Designing a nanobody against Streptomyces protein kilB

The target was protein kilB from Streptomyces: MRSSVTAVIGTLLGSITTYGRQQRTARTRRTEVRTTTRQYEDTRQQLTTAVTDFIDAVGDHRMAACHCEGLRLLDGGGGPAWRDAKARSRTTCAAITAPLTTVTVLAPALAGVAAEAATATYALPGAPNTEALDTLREDAMAAWLRFIAAAEDAGHFGA

The starting nanobody, numbered sequentially like the target, was: QVQLQESGGGLVQPGGSLRLSCAASGSISSMLFVGWYRQDPGKGRELVALITNNGKTVYAGSVKGRFTISRDNAKNTVYLEMSSLKPEDTAVYYCNALRPYGDDGMAQFWGQGTQVTVSS

The two are predicted to dock like this:
Amino acid sequence: MRSSVTAVIGTLLGSITTYGRQQRTARTRRTEVRTTTRQYEDTRQQLTTAVTDFIDAVGDHRMAACHCEGLRLLDGGGGPAWRDAKARSRTTCAAITAPLTTVTVLAPALAGVAAEAATATYALPGAPNTEALDTLREDAMAAWLRFIAAAEDAGHFGA
Amino acid sequence: QVQLQESGGGLVQPGGSLRLSCAASGSISSMLFVGWYRQDPGKGRELVALITNNGKTVYAGSVKGRFTISRDNAKNTVYLEMSSLKPEDTAVYYCNALRPYGDDGMAQFWGQGTQVTVSS
Repeated sequence: MRSSVTAVIGTLLGSITTYGRQQRTARTRRTEVRTTTRQYEDTRQQLTTAVTDFIDAVGDHRMAACHCEGLRLLDGGGGPAWRDAKARSRTTCAAITAPLTTVTVLAPALAGVAAEAATATYALPGAPNTEALDTLREDAMAAWLRFIAAAEDAGHFGA
Repeated sequence: QVQLQESGGGLVQPGGSLRLSCAASGSISSMLFVGWYRQDPGKGRELVALITNNGKTVYAGSVKGRFTISRDNAKNTVYLEMSSLKPEDTAVYYCNALRPYGDDGMAQFWGQGTQVTVSS
């Protein structure tokens, strides 16, 4: 009688301990999945925002830099209109760095095409004449559009 | 003007290791990005690894866990330690840097490239 009761109690205690470990493991696994899913969605939102901000910042800077350079080619620069355009160009350039860095860190596959889009706008100063400026503007537009297409193909823009 | 010079490429068997070096003629601590791209024949350059200006490292998914980027600011040198090399790592490897230029621009610099070949 004692041996049978001891065996039954031992089996019940063993089963309870095993069940408790299974419940704790399952709860831990569910918490890890929820945390990972939220982190993934937060990162994807950060990337989508950075892509949009980058597209806008590069477009704005292309226009500001072209305007500033067009004034330099017309008048040689240094006047009030040129100084205002240069100040705008500094502002639009500064807006590129943070979204460029975020896109590069969160989506390394876009890093090359993002760098090309950004640096194409940086080539606009120093154009020798209006014809060269027009070519550089077209090159910057093309690089910008290539980034947009790559970001769309990667599912980070246009949704 | 920054000059970038790569070294350390070569022929290695699968599973082998190489260390690439990139010596810069100017300060690398002020770069927005500094790192490595690679190019297969007939394709565009793809990012391999880079370091941001605040020291964060970034890796392509295909090399993560196998490659390590580092820098020595005192020597103005960037390193790429490549391990567990595979035939698909065969490419020309280019050092690349993106540096602020003036108040409203940024300059991009490329090295000449160093060949890495992974073959039996």

All structures and binding effects here were model predictions, and experiments might show something different.

The first mutation changed valine 34 to isoleucine in the binder's CDR1 loop, where Val34 had no lasting contact with the target. This variant was expected to show stronger binding than the starting design, and it became the parent sequence. Ile34 made no lasting contact either, so the contacts did not explain the gain.

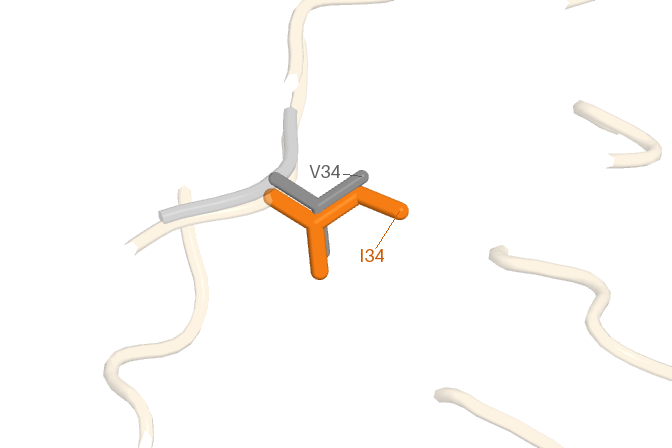
Valine 34 to isoleucine, with the old side chain gray and the new one orange; target residues, blue in close-ups, were too distant to draw. Each close-up shows one of several predicted models, with close polar atoms joined by dashes; the discussion ignores those that don't recur across predictions.

Next came aspartate 104 to threonine in CDR3. Asp104 lay against the target's Lys86, Ser89 and Arg90, with a salt bridge to Lys86, a hydrogen bond to Ser89 and a backbone hydrogen bond to His61. The sequence containing threonine was predicted to bind about as tightly, and the parent sequence stayed. Thr104 only grazed the target's Arg90 and Cys93, suggesting that the aspartate's polar network brought little net benefit.

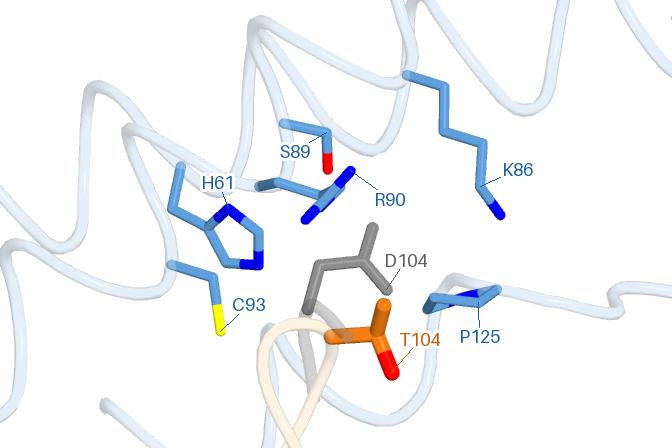
Aspartate 104 to threonine, with target His61, Lys86, Ser89, Arg90, Cys93 and Pro125.

In CDR1, leucine 32 to glutamine replaced a side chain resting on the target's Thr97. Compared with the parent sequence, its predicted binding was judged far worse. Gln32 formed hydrogen bonds to the target's Thr101 and the backbone of Thr97, but these probably could not repay the loss of nonpolar packing and the cost of taking an amide out of water.

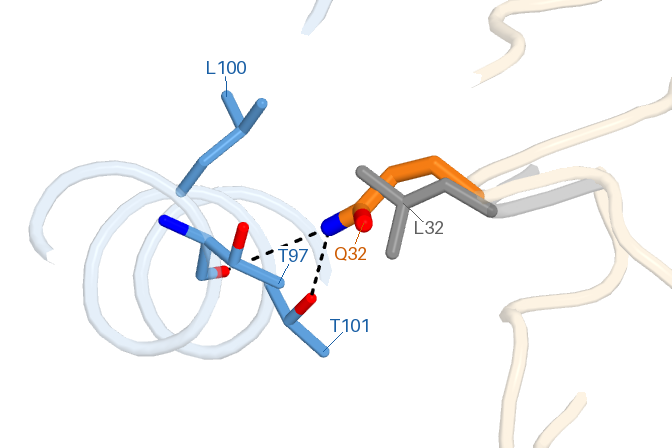
Leucine 32 to glutamine, with target Thr97, Leu100 and Thr101.

Then leucine 50 to threonine was examined in CDR2, where Leu50 leaned on the target's Thr104. Modelled binding was diminished by it. Thr50 hardly reached Thr104, and the binder's Asp104 lost its packing against target Lys86. Threonine was probably too short to fill the leucine's space.

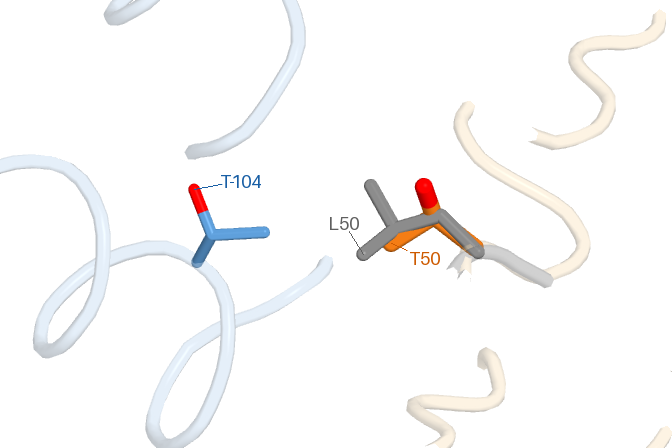
Leucine 50 to threonine, with target Thr104.

The glutamine 108 to leucine variant was built from the same parent sequence, altering a CDR3 residue that touched the target's Thr119. It was predicted to be much the weaker binder. Leu108 still touched Thr119, so the contacts gave no clear reason, though the site may prefer a polar side chain.

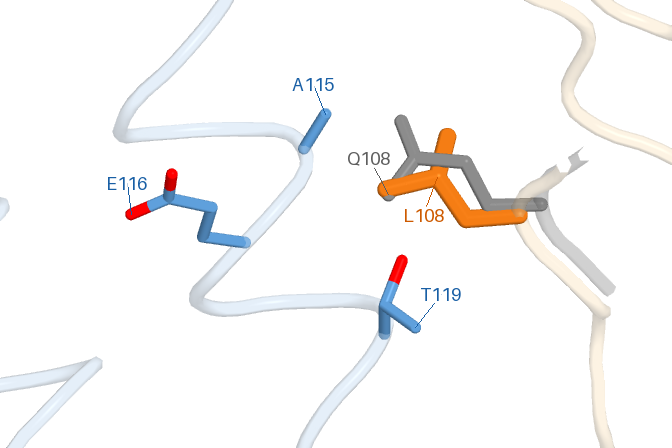
Glutamine 108 to leucine, with target Ala115, Glu116 and Thr119.

Back in CDR1, phenylalanine 33 to serine replaced a ring lying across the target's Leu100, Thr101 and Thr104. This variant was expected to show far weaker binding than the parent sequence. It could not be placed reliably on the target, so its contacts were uncertain. The ring probably served as an anchor that a small hydroxyl side chain could not replace.

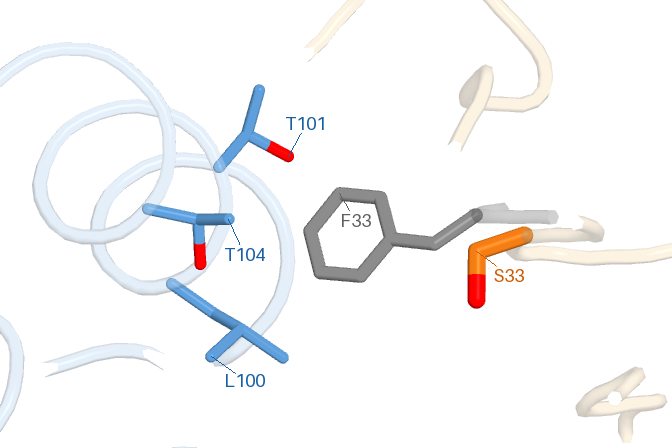
Phenylalanine 33 to serine, with target Leu100, Thr101 and Thr104.

Methionine 106 to isoleucine changed a CDR3 residue that sat against the target's Tyr122. The sequence containing isoleucine bound more tightly in the prediction and became the parent sequence. Ile106 settled against the target's Ile96 and Thr119. The binder's Leu98 now reached target Ala115 and Thr119, and its Tyr101 reached target Tyr122. The branched, less flexible side chain may have seated the whole loop better on the helices.

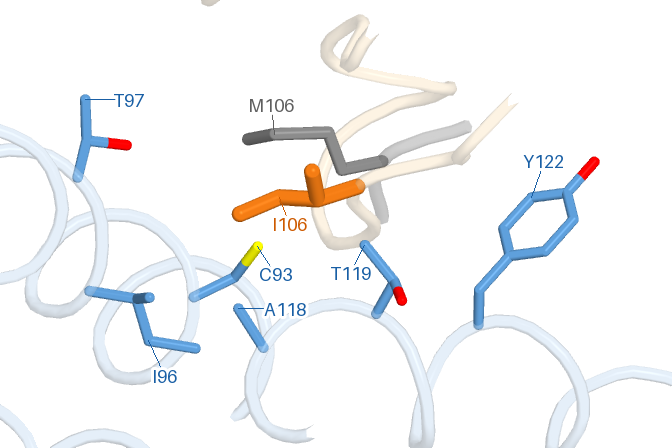
Methionine 106 to isoleucine, with target Cys93, Ile96, Thr97, Ala118, Thr119 and Tyr122.

At that same position, now touching the target's Ile96 and Thr119, came isoleucine 106 to arginine. Against the new parent sequence, its computed binding was judged far worse. Arg106 held no stable contact, and the recent gains at binder Leu98 and Tyr101 vanished, with Tyr101 meeting target Cys93 instead. A long, charged side chain apparently did not fit this largely nonpolar spot.

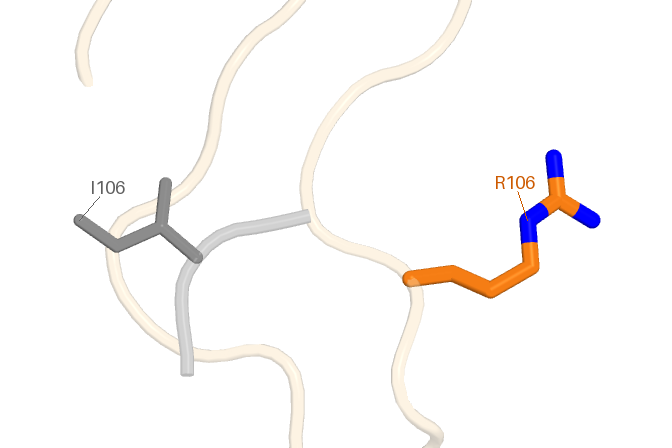
Isoleucine 106 to arginine, with the old binder overlaid on the new pose and no target residue near enough to draw.

Two CDR3 mutations were then examined together, glycine 102 to isoleucine and aspartate 104 to glutamate. Gly102 had no lasting contact, while Asp104 still engaged the target's His61, Lys86, Ser89 and Arg90. Predicted binding was enhanced, and both mutations entered the parent sequence. Ile102 lay against target Arg90, and Glu104 against target Tyr122. Between them, Asp103 traded its packing on Arg90 for a backbone hydrogen bond to Lys86. The added nonpolar contact may have helped, but neither mutation could be credited alone.

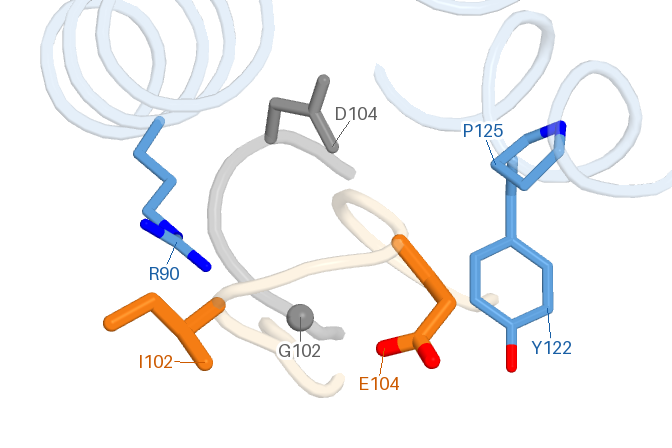
Glycine 102 to isoleucine and aspartate 104 to glutamate, with the old binder overlaid on the new pose, beside target Arg90, Tyr122 and Pro125.

From this parent sequence came tyrosine 101 to leucine, at a CDR3 position touching the target's Tyr122. It was modelled as by far the weaker binder. Leu101 kept that contact, but the binder's Ile102 came away from target Arg90. The aromatic ring may have offered a broader surface and helped support the loop.

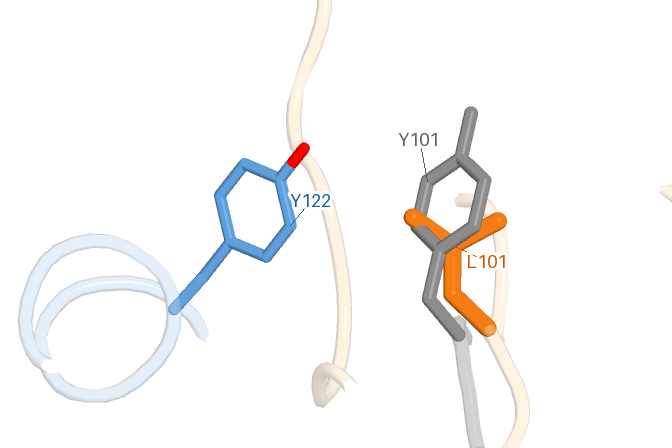
Tyrosine 101 to leucine, with target Tyr122.

Another variant paired leucine 32 to isoleucine with glutamine 108 to asparagine. Leu32 rested on the target's Thr97, while Gln108 touched its Thr119 and by now hydrogen-bonded to its Glu116. The pair was expected to bind far more weakly than the parent sequence. Both threonine contacts survived, but the Glu116 bond was gone, and binder Leu50 left target Thr104. Asparagine's shorter reach or isoleucine's different branching could have been responsible.

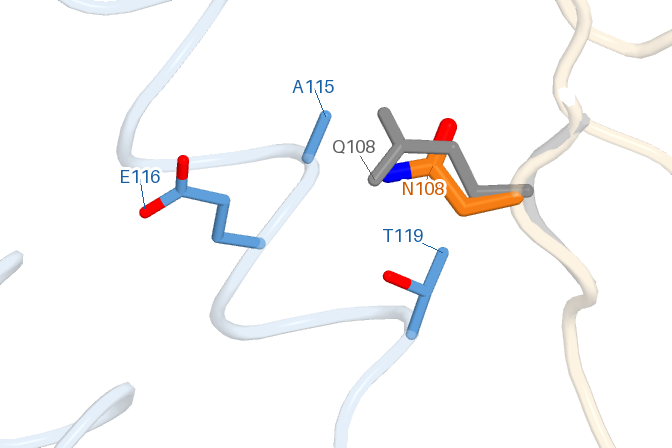
Glutamine 108 to asparagine, with target Ala115, Glu116 and Thr119.

Aspartate 103 to tryptophan changed a CDR3 residue with a salt bridge to the target's Arg90 and a backbone hydrogen bond to its Lys86. The sequence containing tryptophan was predicted to bind much more loosely. Trp103 lay against Arg90 but made neither bond. The binder also lost the contacts of Ile102 with target Arg90 and Glu104 with target Tyr122, along with Gln108's bond to target Glu116. Removing the charge while adding bulk probably unsettled the loop.

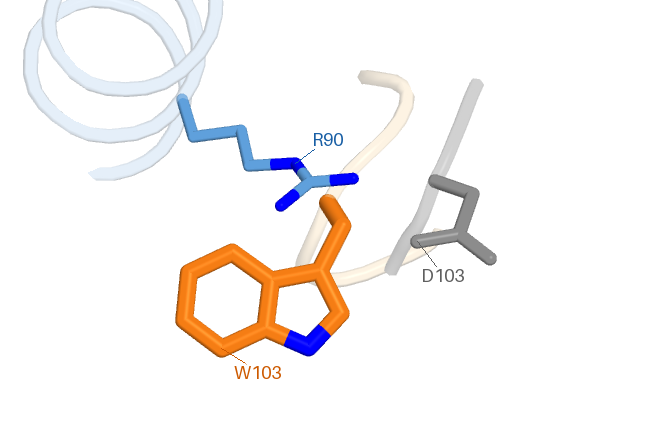
Aspartate 103 to tryptophan, with the old binder overlaid on the new pose, beside target Arg90.

Leucine 32 to glutamine then returned in the current parent sequence, where Leu32 still touched the target's Thr97. Its predicted binding was again judged far worse. The same hydrogen bonds formed, while binder Leu98 lost target Ala115 and Thr119, and binder Ile102 lost target Arg90. This strengthened the inference that position 32 needed nonpolar packing.

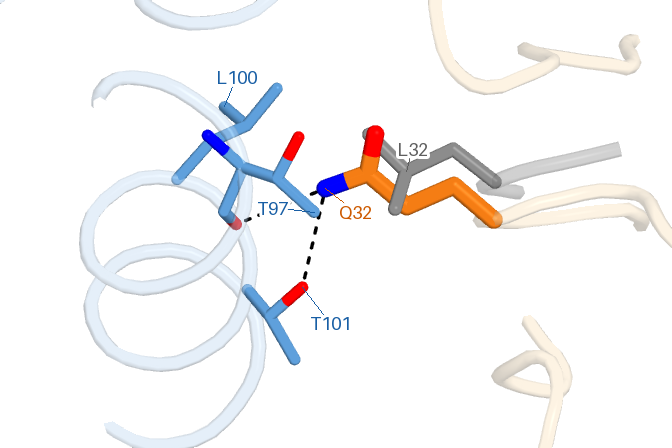
Leucine 32 to glutamine, with target Thr97, Leu100 and Thr101.

Tyrosine 101 to threonine was examined next, replacing the CDR3 ring beside the target's Tyr122. Computed binding was sharply diminished. The threonine still touched Tyr122, but binder Asp103 lost its backbone hydrogen bond to target Lys86. As with leucine, a smaller, nonaromatic residue seemed unable to keep its neighbors in place.

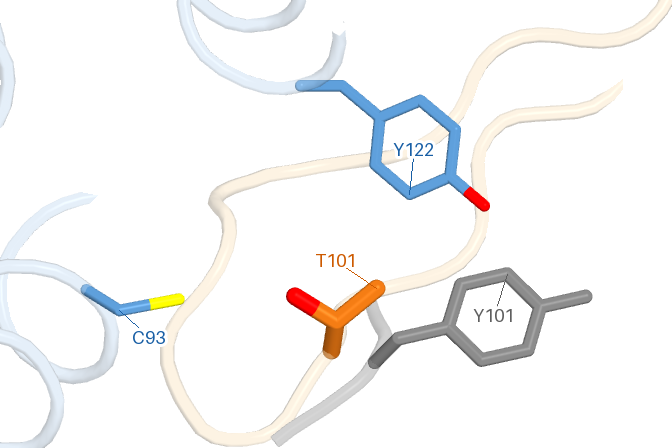
Tyrosine 101 to threonine, with target Cys93 and Tyr122.

The isoleucine 106 to glutamine variant was also built from the parent sequence, at the CDR3 contact with target Ile96 and Thr119. It was predicted to be the weaker binder. Gln106 found no steady partner, and the binder's Leu98 and Ile102 lost their target contacts. Like arginine, glutamine was probably too polar for this site, although its penalty was smaller.

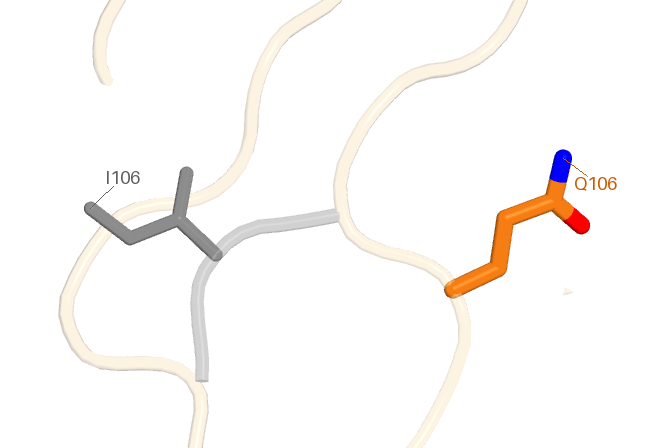
Isoleucine 106 to glutamine, with the old binder overlaid on the new pose and no target residue near enough to draw.

The best design therefore carried valine 34 to isoleucine, glycine 102 to isoleucine, aspartate 104 to glutamate and methionine 106 to isoleucine. It was predicted to bind far better than the start, with a confidently modelled interface. Its sequence was: QVQLQESGGGLVQPGGSLRLSCAASGSISSMLFIGWYRQDPGKGRELVALITNNGKTVYAGSVKGRFTISRDNAKNTVYLEMSSLKPEDTAVYYCNALRPYIDEGIAQFWGQGTQVTVSS

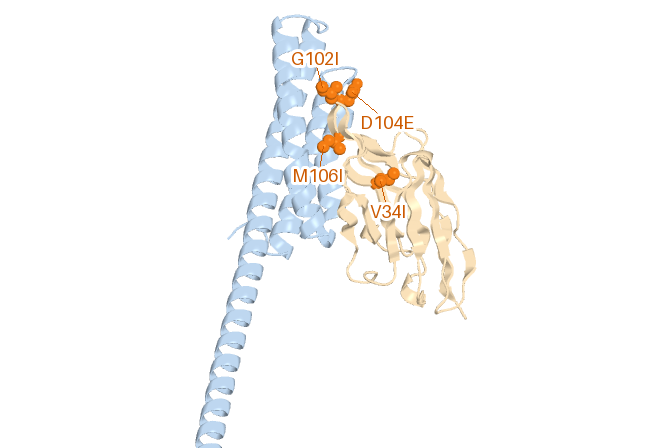
The final complex, with the target pale blue, the binder pale orange and the mutated side chains as orange spheres.

So what did this target want? The predictions favored nonpolar side chains laid along its helices: the binder's Leu32 on Thr97, Phe33 across Leu100, Thr101 and Thr104, and Leu50 on Thr104. The binder's Tyr37, Leu47, Thr52, Val58, Leu98 and Ala107 extended the interface but were never varied.

In CDR3, the predictions favored an aromatic residue at 101 against target Tyr122, a branched hydrophobic one at 106 against Ile96 and Thr119, aspartate at 103 for Arg90, and glutamine at 108 within reach of Glu116. They also favored the binder's Ile34, and Ile102 with Glu104 as a pair. They argued against shrinking the packing residues, making positions 32 or 106 polar, and replacing Asp103 or Gln108 with hydrophobic side chains. New hydrogen bonds alone were no guarantee of better predicted binding.